# Mutating an antibody Fv against an acyl carrier protein

The target is an acyl carrier protein from Dethiosulfovibrio.

Target sequence: MSRADIELKVRQAVATELGMSVEDVPSDGDLETLGADSMNVVDIVMELEDAYGLEVPEEAMEAVKLVSDLTNYVAARVS

Starting heavy (HC) and light (LC) chains, each numbered sequentially: VH: EVQLVESGGGLVQPGGSLRLSCAASEFDLSRDLMSWVRQAPGKGLEWVSVIDVLGQTNYADSVKGRFTISRDNSKNTLYLQMNSLRAEDTGVYYCARDDFYEGGYWGQGTLVTVSS VL: DIQMTQSPSSLSASVGDRVTITCQASQDIGHNVNWYQQKPGKAPKLLIFDATTLKTGVPSRFSASGSGTDFTFTISSLQPEDIATYYCHQLINMRETFGQGTRLEIK

Here is the predicted structure of the unmutated complex.
């Protein structure tokens, strides 16, 4: 699975949760600036956990700020 | 240009401690996967530890429980606290940016010698 | 841990030769392979990431292929400045492994 595939999946999860087009989700976009609240971030993370079979600890979830944070987290764990 | 500068290496007795530092410039190290990699004289590369963008860490089995990776984002600096040092920990220690987009930036390394 | 078995451990070739280095992972790692060059006394330098992608600025004589468990690194026409030790590398589940290295010399 390439990094580009992971980035696209992350951007799609963000877009779906926030009711946006994926084209409007920058790869390094700030989630708060895009309109995400803490519950949106939790829901996005849960979608990615399900898609990739991952567990994201609570303290790591609280550190999420950028779209690219999620991409980088997944990319360091999957093959 | 991206730069990583390691410091804190030196000569230490077995059982001793050292703290290595890696100062980053031209990028924010808190947004990248950062690693320590060591190389014993005349030997190959050996991964030591990694810290990810969200602060999660992992360690090679040979150092787990003795070494701690951390960072100070306000100083843009990565650290490796090394305790209970052994002769086999001797080597050059590199910090590395594991940037999966344009990765592979490494510092010049700092030498750690563990000898009685 | 995922083992990366690199072959050969050393290699001597002439300028202009095609050079091939292989790396075998102990389990399927997809495209999660990087190739590094380390010249004597210097830090390693990334040449190829994501199994096949050439880092910006790396000469086109360097290439790599493979997926799953079997990976190949190639220098199409060896140049004198390519004397170095080459390493394959993987990172999965926040753990990294290097191959043991291939020392390349000019004949």
């Amino acid at each position: 699975m390439s990094r580009a595939d992971i980035e696209l999946k992350v951007r799609q999860a963000v877009a779906t949760e926030l009711g946006m087009s994926v084209e409007d989700v920058p790869s390094d976009g700030d989630l708060e600036t895009l309109g995400a609240d803490s519950m949106n971030v939790v829901d996005i993370v849960m979608e990615l956990e399900d898609a990739y079979g991952l567990e994201v600890p609570e303290e790591a979830m609280e550190a999420v700020k950028l779209v690219s944070d999620l991409t980088n987290y997944v990319a360091a764990r999957v093959s | 240009e991206v730069q990583l500068v390691e410091s804190g290496g030196g000569l230490v007795q077995p059982g001793g401690s050292l703290r290595l530092s890696c100062a980053a410039s031209e990028f924010d190290l808190s947004r990248d996967l950062m690693s320590w990699v060591r190389q014993a004289p005349g030997k190959g590369l050996e991964w030591v530890s990694v810290i990810d963008v969200l602060g999660q860490t992992n360690y090679a089995d040979s150092v787990k429980g003795r070494f701690t990776i951390s960072r100070d984002n306000s100083k843009n600096t990565l650290y490796l606290q090394m305790n209970s040092l052994r002769a086999e920990d001797t080597g050059v220690y590199y910090c590395a940016r594991d940037d999966f987009y344009e990765g592979g930036y490494w510092g010049q390394g700092t030498l750690v010698t563990v000898s009685s | 841990d995922i083992q990366m078995t690199q072959s050969p451990s050393s290699l001597s070739a002439s300028v202009g030769d095609r050079v091939t280095i292989t790396c075998q992972a102990s389990q399927d790692i997809g495209h999660n392979v990087n190739w590094y060059q380390q010249k004597p006394g210097k830090a390693p330098k990334l040449l190829i990431f994501d199994a096949t992608t050439l880092k910006t600025g790396v000469p086109s004589r360097f290439s790599a292929s493979g997926s799953g468990t079997d990976f190949t690194f190639t220098i199409s026409s060896l140049q004198p400045e390519d004397i170095a030790t080459y390493y394959c590398h993987q990172l999965i589940n926040m753990r990294e492994t290097f191959g043991q290295g291939t020392r390349l010399e000019i004949k």

All structures and binding outcomes here are computed predictions, not measurements.

## Step 1: HC Y101D

HC Y101, in CDR-H3, rests against target R3. In our computational screen, Y101D is predicted to leave binding about unchanged. The aspartate finds no lasting contact despite its charge being opposite to R3's, suggesting that the ring contributes little here. The starting sequence remains the working design.

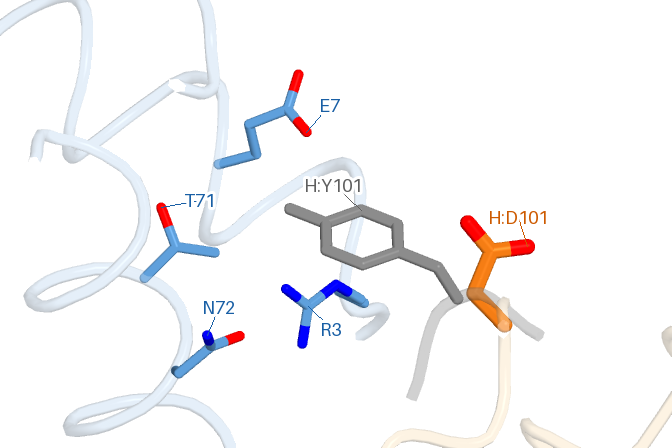
HC Y101D near target R3, E7, T71 and N72, with the old side chain gray, the new one orange and target residues blue. The close-ups each come from a single predicted structure, whose polar contacts are dashed; the text counts only contacts that most of the models share.

## Step 2: HC L33Y

HC L33, in CDR-H1, lies against helical target residue A76. The predicted outcome of L33Y is improved engagement, and it joins the working design. Tyrosine keeps the A76 contact, while HC R31 gains contact with target K65 and a hydrogen bond to the A63 backbone. The larger ring may help by shifting its loop.

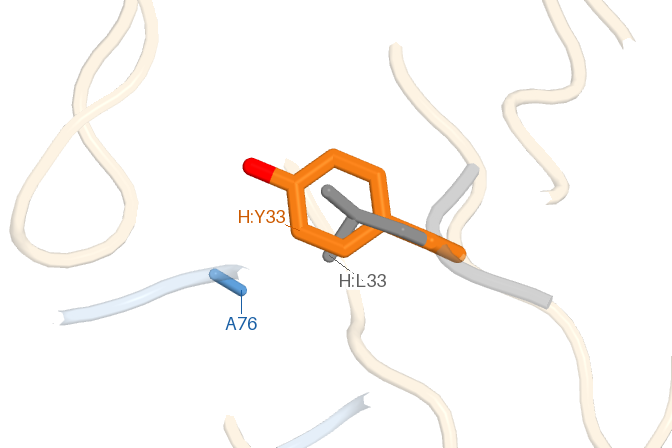
HC L33Y beside target A76.

## Step 3: HC R31Y + HC Y101W

HC R31, in CDR-H1, touches target A63 and K65 and forms a salt bridge with D69. HC Y101 now hydrogen-bonds to target R3 and E7. With R31Y + Y101W, the binder is predicted to fall far below the working design. No reliable complex emerges. Losing the salt bridge is a plausible cause, but the bulkier tryptophan could also contribute.

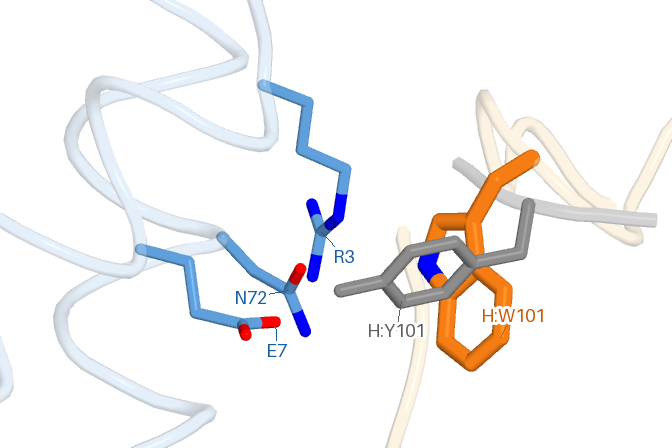
HC Y101W, overlaid on the earlier pose, near target R3, E7 and N72.

## Step 4: HC R31Y + LC D50E

HC R31 retains those contacts, and LC D50, in CDR-L2, grazes target S2 and R3. For R31Y + D50E, predicted binding is much lower. Again the model cannot place the binder confidently. Both failed pairs replace a positive charge beside target D69 with a neutral ring, which casts suspicion on R31Y without isolating it.

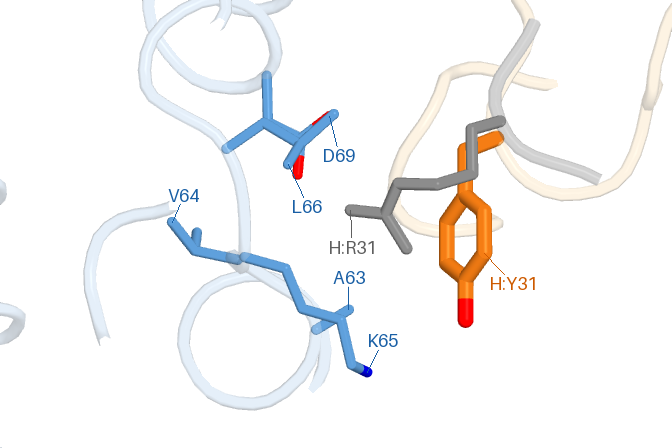
HC R31Y, overlaid on the earlier pose, near target A63, V64, K65, L66 and D69.

## Step 5: HC D32Q + LC N32S

HC D32, in CDR-H1, has no stable target contact. LC N32, in CDR-L1, hydrogen-bonds to the target V78 backbone and touches the terminal S79. Our screen predicts that the pair strengthens binding, so both are carried forward.

The glutamine makes no lasting contact, and the serine only brushes V78 and S79. HC F100 gains contact with target A75, while HC Y101 loses its hydrogen bonds to R3 and E7. These changes do not clearly explain the gain, and neither mutation can be credited alone.

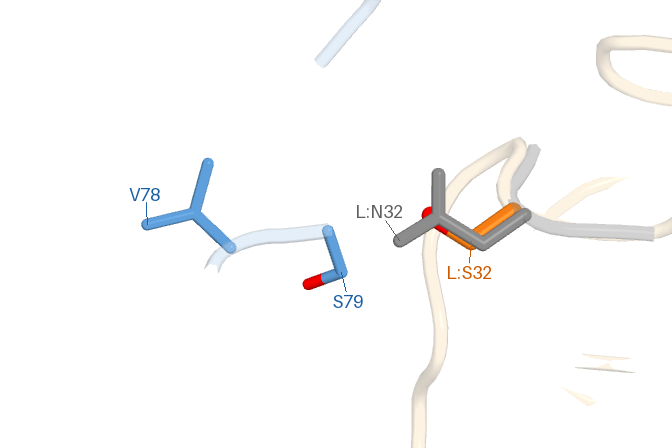
LC N32S beside target V78 and S79.

## Step 6: HC V53P

HC V53, in CDR-H2, sits against D69 and N72 on a target helix. The predicted outcome of V53P is a large loss of engagement. Proline keeps only the N72 contact, and HC R31 trades its bond to target A63 for contact with L66. Proline restricts the backbone, and may fit poorly among the current neighbors.

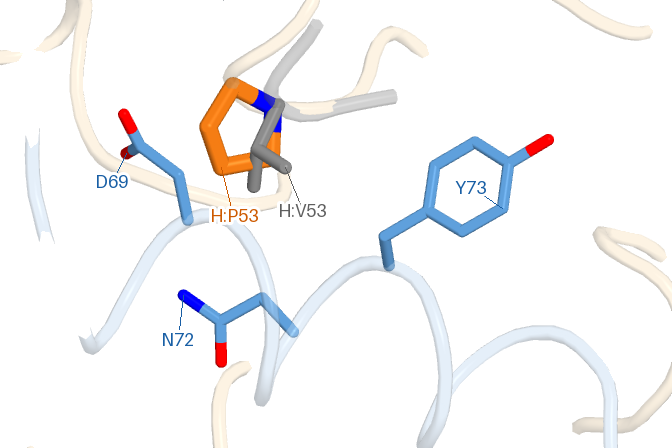
HC V53P near target D69, N72 and Y73.

## Step 7: HC D99G

HC D99, in CDR-H3, has only glancing contact with target R3 and N72. With D99G, the binder is predicted to underperform the working design. Glycine has no persistent target contact. So little is lost directly that the cause may be a more flexible loop.

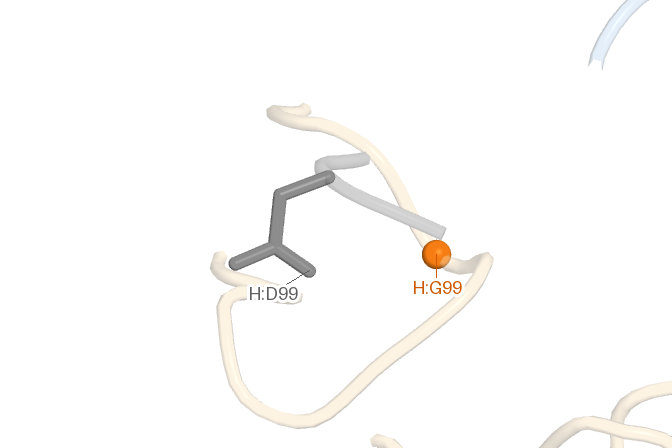
HC D99G, with the old binder overlaid on the new pose and no target residue close enough to draw.

## Step 8: HC Y33L

HC Y33 covers target A76, and Y33L restores the starting residue. Predicted binding is lower, so tyrosine stays. Leucine still reaches A76, but HC F100 loses contact with target N72, and HC R31 loses its A63 bond and sits near the like-charged K65. As in step 2, position 33 seems to act through nearby residues.

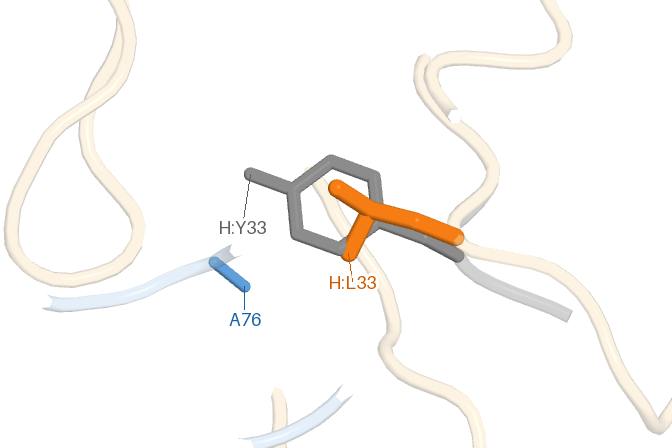
HC Y33L beside target A76.

## Step 9: LC L91E

LC L91, in CDR-L3, also presses against target A76. In the screen, L91E is predicted to weaken binding greatly. Glutamate scarcely reaches A76, and LC N93 loses its backbone hydrogen bond to target R77. An alanine methyl group offers nothing to offset a charge, so this site probably needs a nonpolar partner.

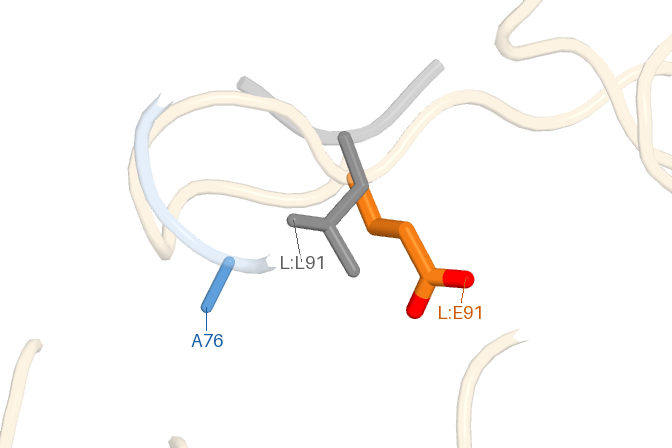
LC L91E beside target A76.

## Step 10: HC V53P + LC G30I

HC V53 contacts target D69 and N72, while LC G30, in CDR-L1, skims S79. The predicted outcome of this pair is a large loss, with no dependable binding geometry. V53P alone is already very costly in this background, so little can be concluded about G30I.

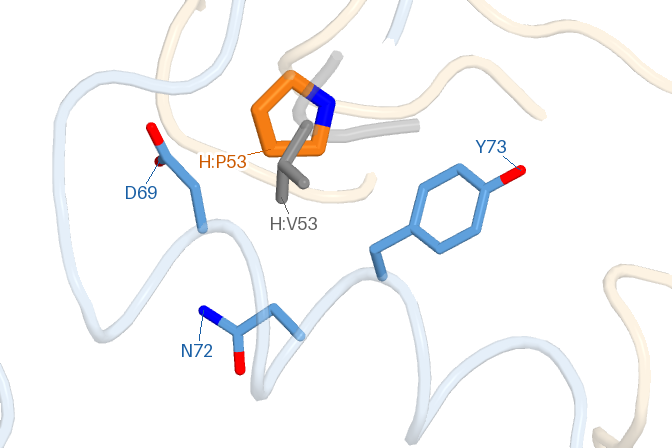
HC V53P, overlaid on the earlier pose, near target D69, N72 and Y73.

## Step 11: LC S32I

LC S32 lightly touches target V78 and S79. With S32I, the binder is predicted to fall far short of the working design. Isoleucine only grazes V78, and contacts vanish elsewhere: HC F100 with target N72, LC L91 with A76, and the backbone bond from LC N93 to R77. A branched nonpolar group may push the binder away where serine or asparagine fits.

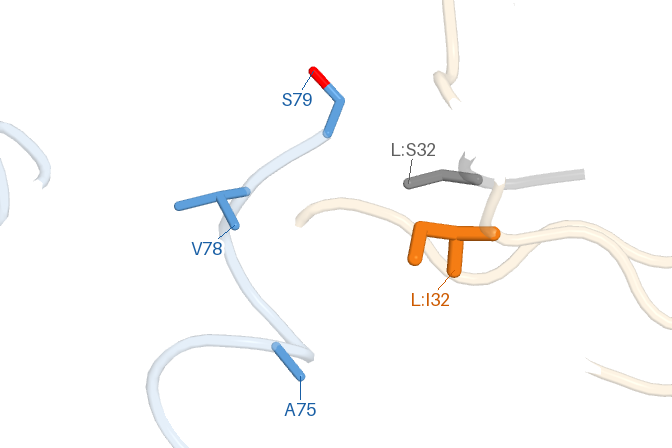
LC S32I near target A75, V78 and S79.

## Step 12: LC H31I

LC H31, in CDR-L1, just reaches target M1. For H31I, predicted binding is about steady, and histidine is retained. Isoleucine settles against target S2, but this contact at the presumably mobile N-terminus appears to add little.

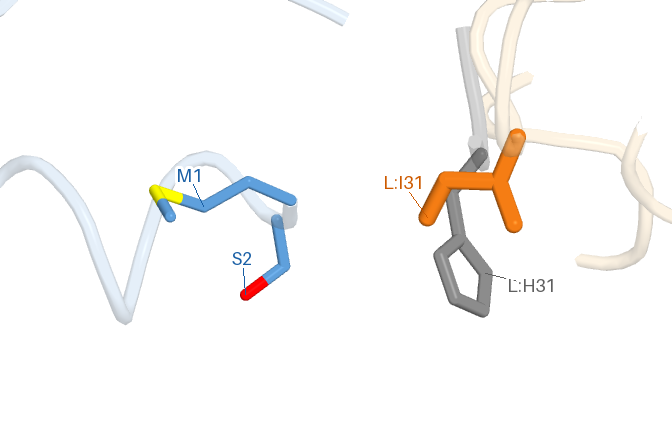
LC H31I beside target M1 and S2.

## Step 13: HC R31Q + LC I29D

HC R31 contacts target A63 and K65 and pairs with D69. LC I29, in CDR-L1, is marginally in contact with S79. Our screen predicts that R31Q + I29D sharply weakens binding, leaving no credible complex. Glutamine can hydrogen-bond but cannot form a salt bridge. Aspartate could separately disturb its light-chain loop, so the blame cannot be assigned.

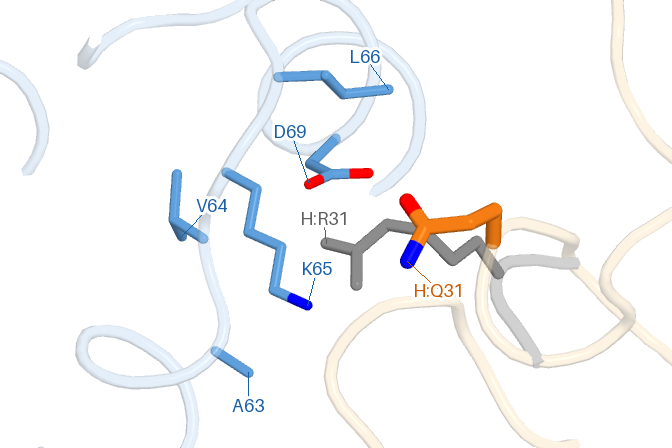
HC R31Q, overlaid on the earlier pose, near target A63, V64, K65, L66 and D69.

## Step 14: HC Y33L + HC V53P

HC Y33 lies on target A76, and HC V53 on D69 and N72. The predicted outcome of Y33L + V53P is an improvement, and both enter the working design.

Leucine keeps A76, and proline now touches both D69 and N72. HC R31 leaves target A63 and K65, lies along L66 and D69, and hydrogen-bonds through its backbone to N72. Each mutation alone is unfavorable in the same background (steps 6 and 8), so their effects are coupled. Perhaps the smaller leucine gives the proline-stiffened loop room to settle.

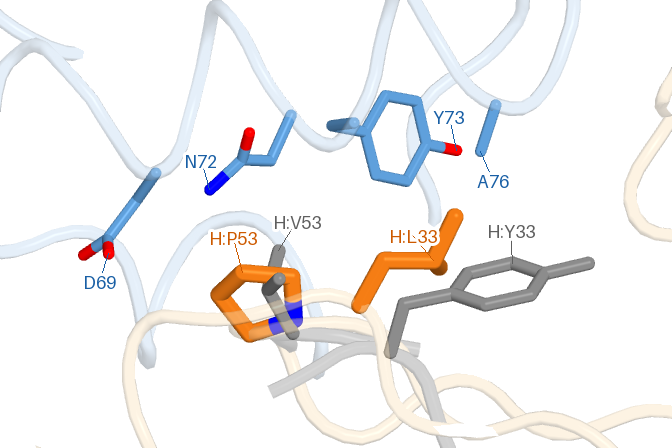
HC Y33L + HC V53P near target D69, N72, Y73 and A76.

## Step 15: HC R31L + HC L54R

HC R31 contacts target L66, D69 and N72. HC L54, in CDR-H2, nestles among target A60, A63, V64, D69 and Y73. With R31L + L54R, the binder is predicted to perform far worse than the working design, and its placement is uncertain. The pair removes a salt bridge and brings charge to a largely nonpolar patch. Either could be responsible.

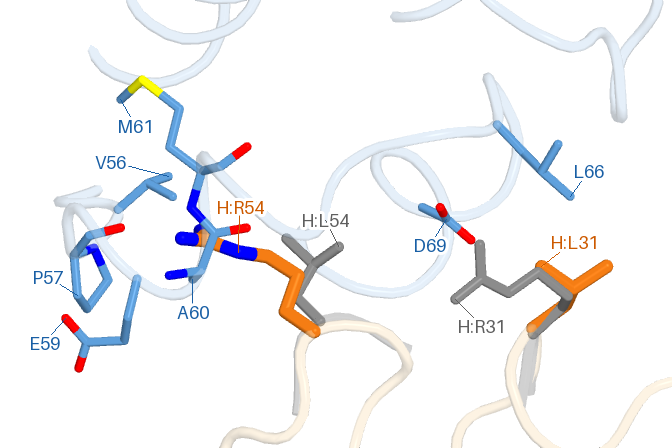
HC R31L + HC L54R, overlaid on the earlier pose, near target V56, P57, E59, A60, M61, L66 and D69.

## Step 16: HC P53D + HC F100I

HC P53 contacts target D69 and N72, and HC F100, in CDR-H3, contacts R3 and A75. For P53D + F100I, predicted binding is lower. Aspartate gains a hydrogen bond to N72 but sits near the negative D69, while isoleucine loses A75. HC R31 also loses its close fit against D69 and its N72 bond. Repulsion and reduced packing may both contribute.

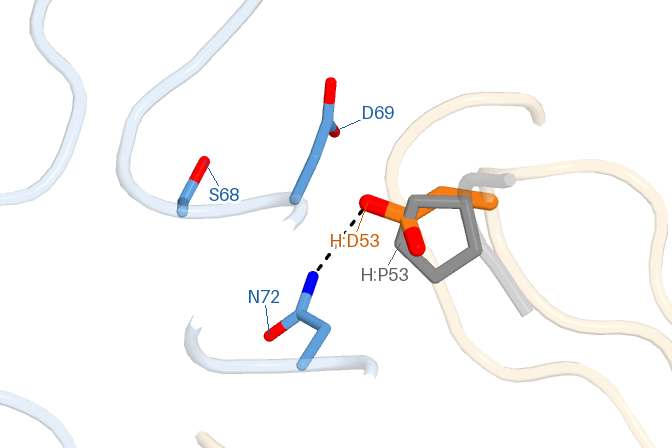
HC P53D near target S68, D69 and N72.

## What the target wants

The best design comes from step 14 and is predicted to bind far better than the start, with a confidently modelled interface. It carries HC D32Q + HC V53P + LC N32S, with HC position 33 back at leucine.

Final sequences: VH: EVQLVESGGGLVQPGGSLRLSCAASEFDLSRQLMSWVRQAPGKGLEWVSVIDPLGQTNYADSVKGRFTISRDNSKNTLYLQMNSLRAEDTGVYYCARDDFYEGGYWGQGTLVTVSS VL: DIQMTQSPSSLSASVGDRVTITCQASQDIGHSVNWYQQKPGKAPKLLIFDATTLKTGVPSRFSASGSGTDFTFTISSLQPEDIATYYCHQLINMRETFGQGTRLEIK

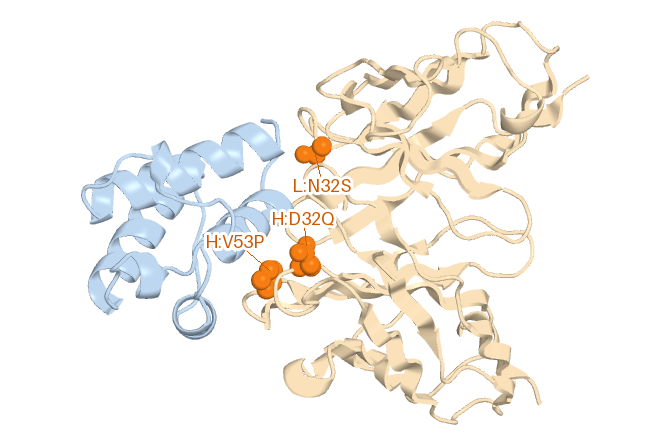
The final complex, with the target pale blue, the binder pale orange and side chains that differ from the start as orange spheres.

The predictions favor a binder that grips the target helix from D69 to R77. Nonpolar side chains suit A76, which HC L33 and LC L91 cover, and the patch around A60, A63, V64 and Y73, which receives HC L54. HC F100 spans target R3 and A75. Salt bridges join HC R31 to target D69 and HC D52 to R77, while LC N93 and M94 make backbone hydrogen bonds at the helix end. Every variant lacking HC R31 fares far worse, although each carries a second mutation.

The predictions also favor a small polar residue at LC 32, aspartate over glycine at HC 99, and choosing HC 33 and 53 together: tyrosine with valine or, better, leucine with proline. HC 101 and LC 31 appear more tolerant. They argue against charge beside target A76, branched bulk at LC 32 and, less certainly, an acidic side chain facing target D69.